The starting design is a 65-residue minibinder set against a Bacillota protein containing a peptidase S24/S26A/S26B/S26C domain. All structures and binding changes here come from computer prediction, not from laboratory measurement.

Target: MEIQKSDKEQEKLNIEKVLEEKGYLMTAPFGTSMLPFIRPQRDIIVVRKYQGEAKCRDVILYRRVGGKLVLHRILEVGADSYVLCGDNQYIKEYGVKKEQVLGVLEGVYRDEKYIDCKKCRGYKVYVRWWCKSLFMRRIILKVKWTFIRGRSFLQKNIKRD

Starting binder: MSPEEIAKELAEEAKKAGVKSEKEAAELFLKLLKSKGYKPSSSNLVVFYFDEKKGPEPYVSKEKD

The binder's first strand runs alongside the target strand spanning Tyr24 to Thr27, joined to it by backbone hydrogen bonds. Its second helix lies over the target's Ile44 and Tyr109, and its second strand reaches the target's Ile15 and Lys22. Each round mutates the best design so far and is judged against it.

Q: If you tried leucine 45 to glutamate, phenylalanine 50 to alanine and aspartate 65 to serine in the binder, what outcome would you anticipate?

A: A large decline in predicted binding, with no reliable placement on the target. Binder Leu45 originally rests against target Thr27 and Phe30, Phe50 makes a backbone hydrogen bond to target Tyr24, and Asp65 has no lasting contact. Adding charge at a greasy contact and removing a ring may both disrupt the first strand, but their effects cannot be separated.

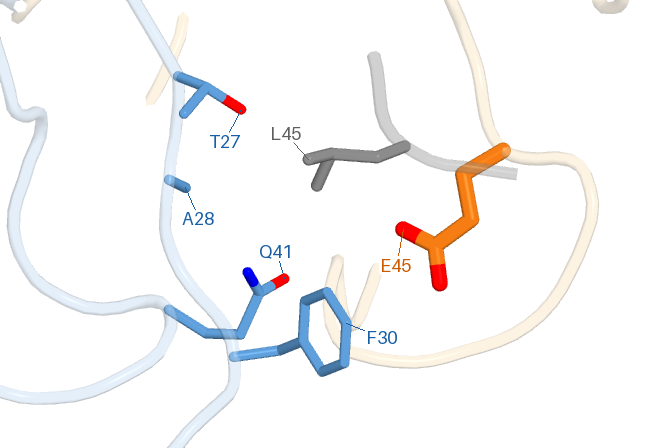
Leucine 45 to glutamate, overlaid on the earlier pose near target Thr27 and Phe30, with the old side chain gray, the new one orange and target residues blue. Here and below, any dashes link polar atoms that lie close in one sampled model; some don't hold up in repeat predictions, and the text doesn't count them.

Q: Judge the glutamate 22 to phenylalanine variant: does predicted binding drop?

A: No, it holds steady. Binder Glu22, in the second helix, hydrogen-bonds to target Tyr24 and Tyr109 and leans on Met26 and Tyr109. Phenylalanine gives up the bonds but still touches Met26 and Tyr109, so nonpolar contact may compensate. The starting design stays.

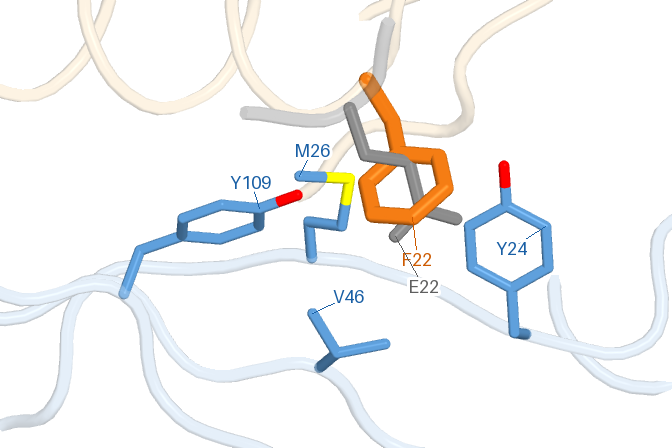
Glutamate 22 to phenylalanine, with target Tyr24, Met26 and Tyr109.

Q: What's the likely effect of glutamate 22 to alanine, serine 41 to phenylalanine and phenylalanine 48 to arginine?

A: Likely a large loss in binding, with no dependable model of the complex. Alanine cannot make Glu22's side-chain bonds, and arginine brings charge where binder Phe48 covers target Met26. Both could uncover that methionine. Loop residue Ser41 only grazes target Phe30 beforehand. No single mutation can be blamed.

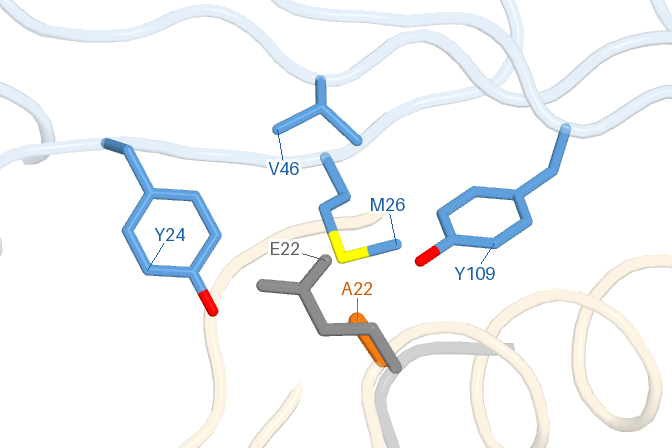
Glutamate 22 to alanine, overlaid on the earlier pose near target Tyr24, Met26 and Tyr109.

Q: Do glutamate 22 to tyrosine, asparagine 44 to arginine and lysine 64 to glutamine compromise recognition of the target?

A: Yes, predicted recognition is compromised. Binder Tyr22 touches target Tyr24 and Met26 but loses the hydrogen bonds and the Tyr109 contact, while binder Lys23 lets go of target Glu112. Neither Arg44 nor Gln64 engages the target, and their predecessors contribute little contact.

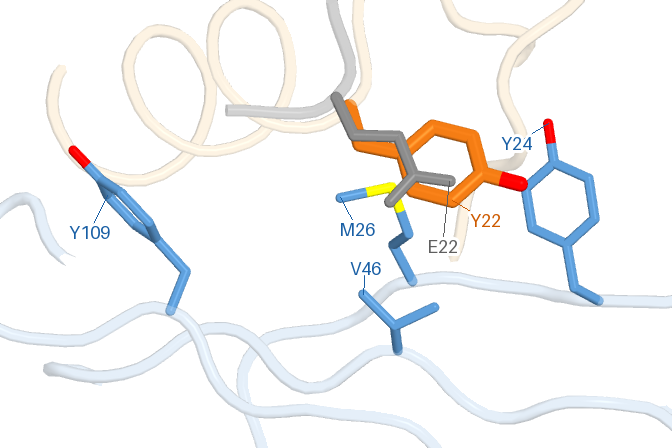
Glutamate 22 to tyrosine, with target Tyr24, Met26 and Tyr109.

Q: If you tried serine 43 to tryptophan, what outcome would you anticipate?

A: A decline in predicted binding. This binder loop position goes from no regular contact to touching target Ala28, Pro29 and Gln41. However, the binder moves, and its Glu22 loses the bond to target Tyr109. The bulky ring seems to gain local contact at the helix's expense.

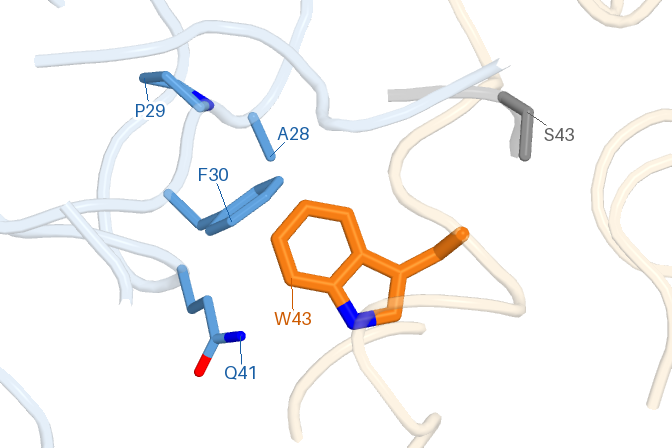
Serine 43 to tryptophan, with the old binder overlaid on the new pose near target Ala28, Pro29 and Gln41.

Q: Judge the variant with leucine 30 to glutamine, leucine 45 to methionine and lysine 53 to aspartate: does predicted binding drop?

A: Yes, it drops, and the binder repositions. Its Leu30 lies against target Arg42, Asp43 and Ile44, whereas glutamine bonds to the backbone of Tyr109 and Asp111 instead. Binder Met45 keeps target Thr27 but trades Phe30 for Pro29 and Leu61, and position 53 stays out of contact. Losing the leucine's nonpolar fit is one possible cause.

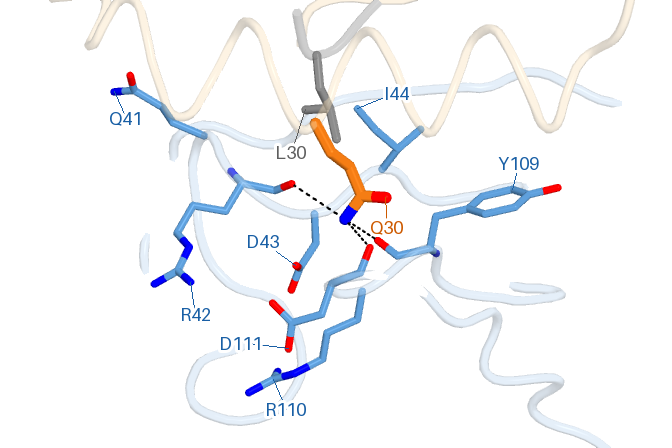
Leucine 30 to glutamine, with target Arg42, Asp43, Ile44, Tyr109 and Asp111.

Q: What's the likely effect of alanine 26 to isoleucine, lysine 62 to serine and glutamate 63 to arginine?

A: Likely a loss in binding. Binder Ala26 sits against target Ile44 and Tyr109, and the larger isoleucine meets Met26 and Tyr109 as the binder resettles. Ser62 loses the lysine's contact with target Lys12 and its backbone bond to Leu13. Binder Arg63 finds no partner, where glutamate brushes a target loop. Crowding under the helix may contribute, as may loosening of the second strand.

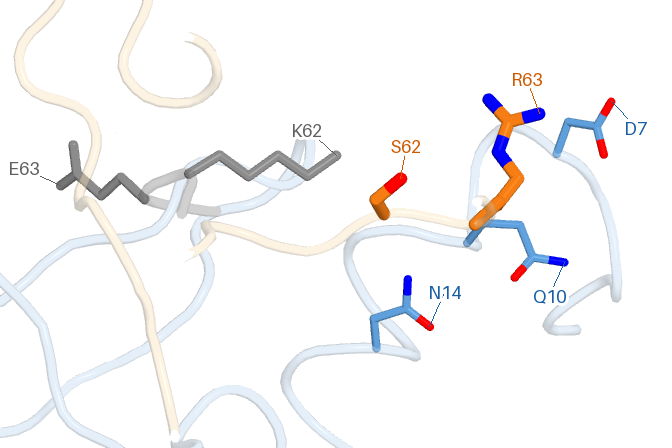
Glutamate 63 to arginine and lysine 62 to serine, with the old binder overlaid on the new pose near target Asp7, Gln10 and Asn14.

Q: Does glutamate 22 to tyrosine, on its own, compromise recognition?

A: Yes, predicted recognition suffers. Binder Tyr22 retains only target Met26. Since phenylalanine is tolerated without the hydrogen bonds, the likelier problem is losing contact with target Tyr109, as both tyrosine variants do.

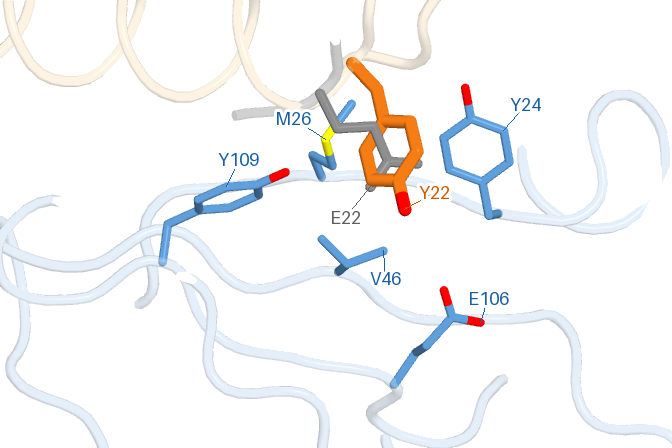
Glutamate 22 to tyrosine, with target Tyr24, Met26, Glu106 and Tyr109.

Q: If you tried phenylalanine 29 to tyrosine, serine 41 to phenylalanine and lysine 64 to glutamate, what would you anticipate?

A: A large decline in predicted binding. Binder Tyr29 keeps target Ile44 and adds Ala28, Phe41 settles against target Phe30, and the previously free position 64 skims target Lys68. Yet the binder is displaced, and its Lys23 parts from target Glu112. These contacts do not explain so large a fall.

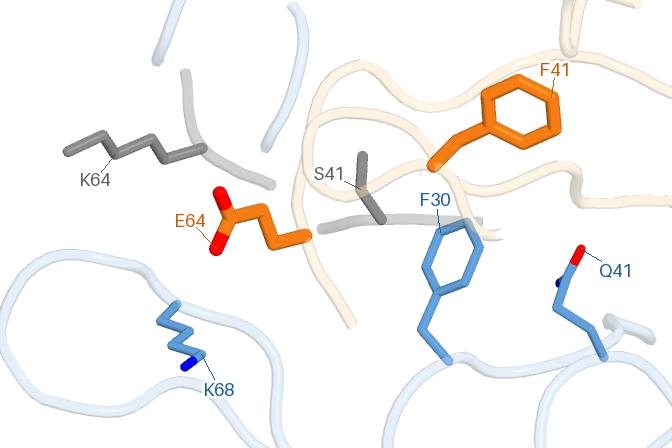
Lysine 64 to glutamate and serine 41 to phenylalanine, with the old binder overlaid on the new pose near target Phe30, Gln41 and Lys68.

Q: Judge the variant with lysine 23 to methionine, serine 41 to threonine and serine 61 to tyrosine: does predicted binding drop?

A: No, it climbs, and this becomes the best design so far. In the second strand, Ser61 touches only target Ile15, while tyrosine also reaches Leu69 and hydrogen-bonds to target Arg63. A ring with a polar tip suits that mixed surface. Binder Met23 loses the bond to target Glu112's backbone but lies along Tyr109, Glu112 and Lys113. Thr41, like serine, just grazes target Phe30. The gain belongs to the group, and all three mutations carry forward.

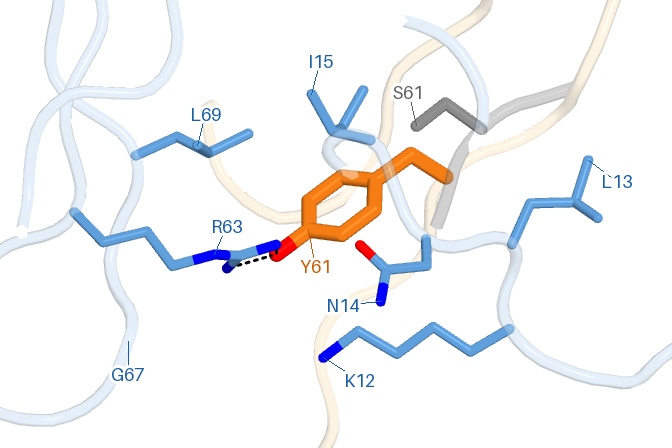
Serine 61 to tyrosine, with target Ile15, Arg63 and Leu69.

Q: What's the likely effect of lysine 64 to proline?

A: Likely no real change in binding. Near the binder's end, Lys64 only brushes target Lys12 and proline makes no lasting contact, so little seems at stake. It is not kept.

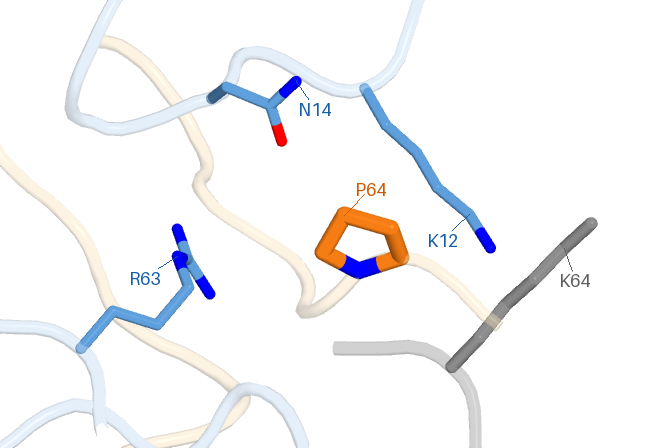
Lysine 64 to proline, with target Lys12, Asn14 and Arg63.

Q: Does proline 40 to alanine compromise recognition?

A: Yes, the model predicts poorer recognition. Binder Pro40 nestles against target Ala28 and Phe30, whereas alanine only skims Phe30 and Gln41. Binder Phe29 and Val47 also lose target Thr27, and Glu57 loses its salt bridge to target Lys22. Proline's rigid ring probably supplies both contact and loop shape.

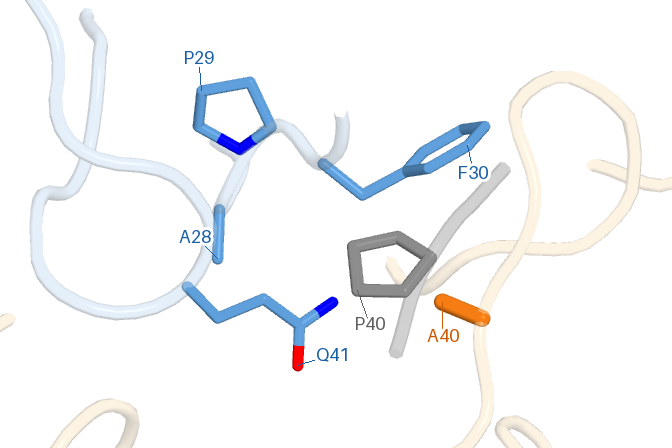
Proline 40 to alanine, with target Ala28, Phe30 and Gln41.

Q: If you tried glutamate 27 to methionine, what would you anticipate?

A: Essentially no change in predicted binding. Methionine removes a like-charge pairing with target Glu112 and adds contact with Tyr109. The repulsion apparently costs little, and binder Glu27 stays.

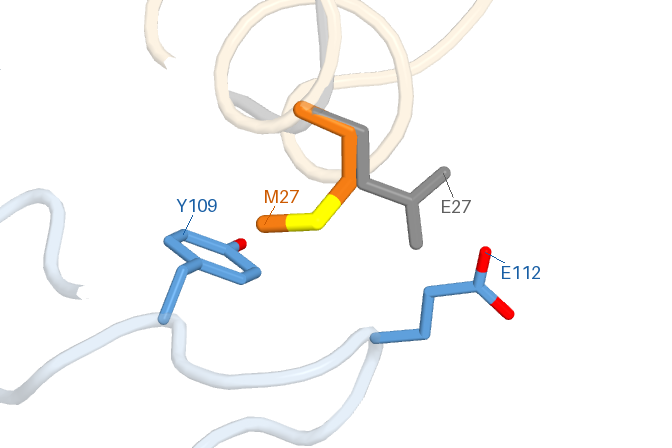
Glutamate 27 to methionine, with target Tyr109 and Glu112.

Q: Judge the glutamate 63 to arginine variant: does predicted binding drop?

A: No, it rises, giving a new best design so far. Binder Glu63 only skirts the target loop from Gly66 to Lys68. Arginine lies against Gly67 and donates a hydrogen bond to Gly66's backbone, which glutamate's side chain cannot normally do. Binder Lys34 also gains a bond to target Gln41's backbone. The same mutation finds no partner in round 7, so its value probably depends on its neighbors and the pose.

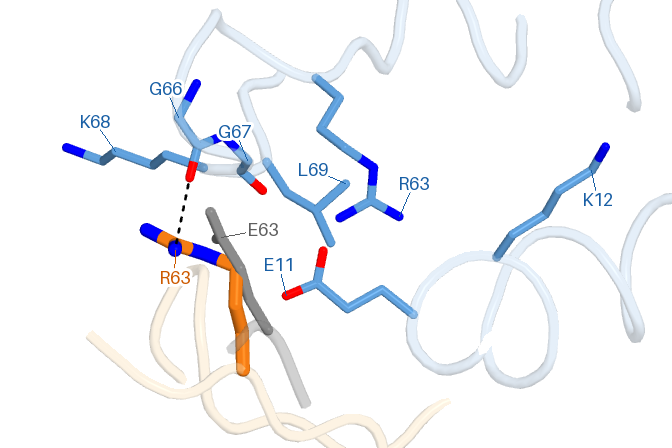
Glutamate 63 to arginine, with target Gly66, Gly67 and Lys68.

Q: What's the likely effect of lysine 34 to tyrosine?

A: Likely a loss in binding. The helix gives up its new bond to target Gln41's backbone, and tyrosine finds no contact in exchange. A long, flexible hydrogen-bond donor seems better suited here.

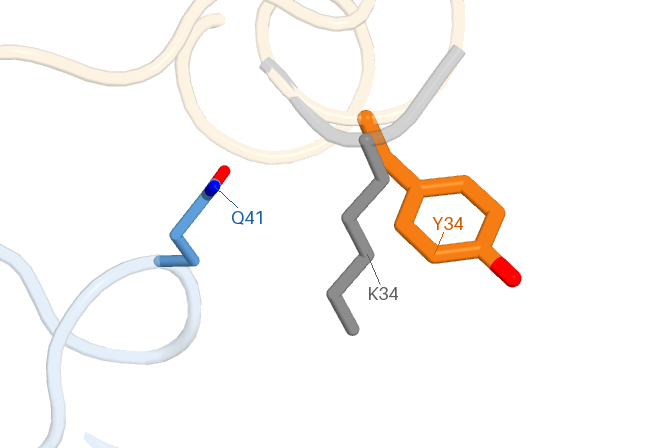
Lysine 34 to tyrosine, with target Gln41.

Q: Do methionine 23 to lysine, tyrosine 61 to alanine and arginine 63 to glutamate compromise recognition?

A: Yes, predicted recognition weakens. Binder Ala61 keeps target Ile15 but loses Glu11, Leu69 and the bond to target Arg63. Binder Glu63 touches target Lys68 instead of bonding to Gly66, and Lys23 trades target Lys113 for the bond to Glu112's backbone. The result fits round 14, though it does not isolate the tyrosine's share.

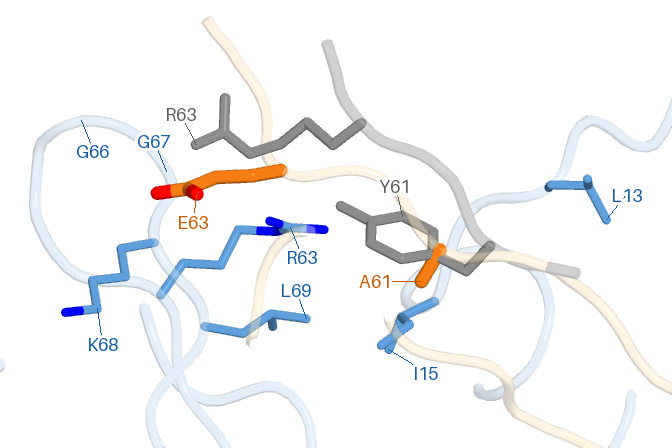
Tyrosine 61 to alanine and arginine 63 to glutamate, with target Ile15, Arg63, Gly66, Lys68 and Leu69.

Q: If you tried methionine 23 to lysine, glutamate 27 to glutamine and lysine 34 to arginine, what would you anticipate?

A: Essentially no change in predicted binding, so none is kept. Binder Lys23 forms a salt bridge with target Glu112, Gln27 hydrogen-bonds to Glu112 and Asp111's backbone, and Arg34 preserves the bond to target Gln41. This patch appears to accept polar and nonpolar partners alike.

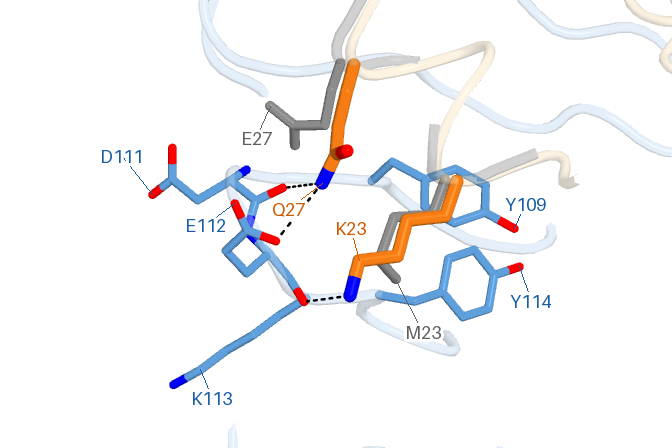
Methionine 23 to lysine and glutamate 27 to glutamine, with target Tyr109, Asp111, Glu112 and Lys113.

Q: Judge the valine 47 to isoleucine variant: does predicted binding drop?

A: No, it holds steady. In the first strand, isoleucine keeps valine's contacts with target Ile15, Leu25 and Thr27 and adds Val18. Either branched side chain seems to fit, and valine stays.

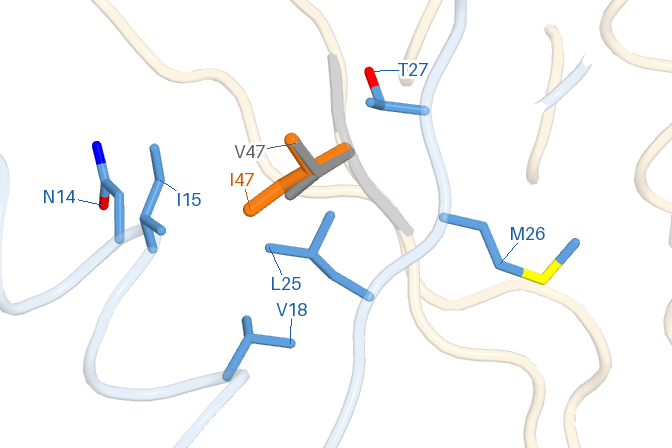
Valine 47 to isoleucine, with target Ile15, Val18, Leu25 and Thr27.

The best design overall comes from round 14, carrying lysine 23 to methionine, serine 41 to threonine, serine 61 to tyrosine and glutamate 63 to arginine. Its interface is modelled with confidence, and its predicted binding is far better than the starting design's.

Final binder: MSPEEIAKELAEEAKKAGVKSEMEAAELFLKLLKSKGYKPTSSNLVVFYFDEKKGPEPYVYKRKD

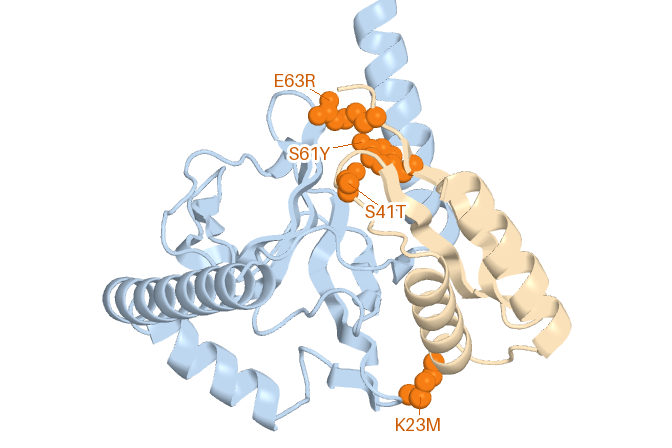
The final complex, with the target pale blue, the binder pale orange and the mutated side chains as orange spheres.

Against this target, the predictions favor a binder strand paired with target Tyr24 to Thr27, with nonpolar side chains at binder positions 45, 47 and 48. On the helix, they favor glutamate or phenylalanine at 22 touching target Tyr109, and a lysine-like donor at 34 for target Gln41. Small Ala26 and nonpolar Phe29 and Leu30 cover target Ile44, though these are only tested in groups. Binder positions 23 and 27 are more forgiving.

They also favor binder Pro40 against target Phe30, and binder Arg63 reaching target Gly66's backbone. Binder Tyr61, spanning target Ile15, Leu69 and Arg63, is a plausible contributor. They disfavor tyrosine at binder 22 or 34, alanine at 40 and tryptophan at 43. Combinations that put charge at 45 or 48, or phenylalanine at 41, fare especially poorly, and added contacts that displace the binder bring no predicted gain.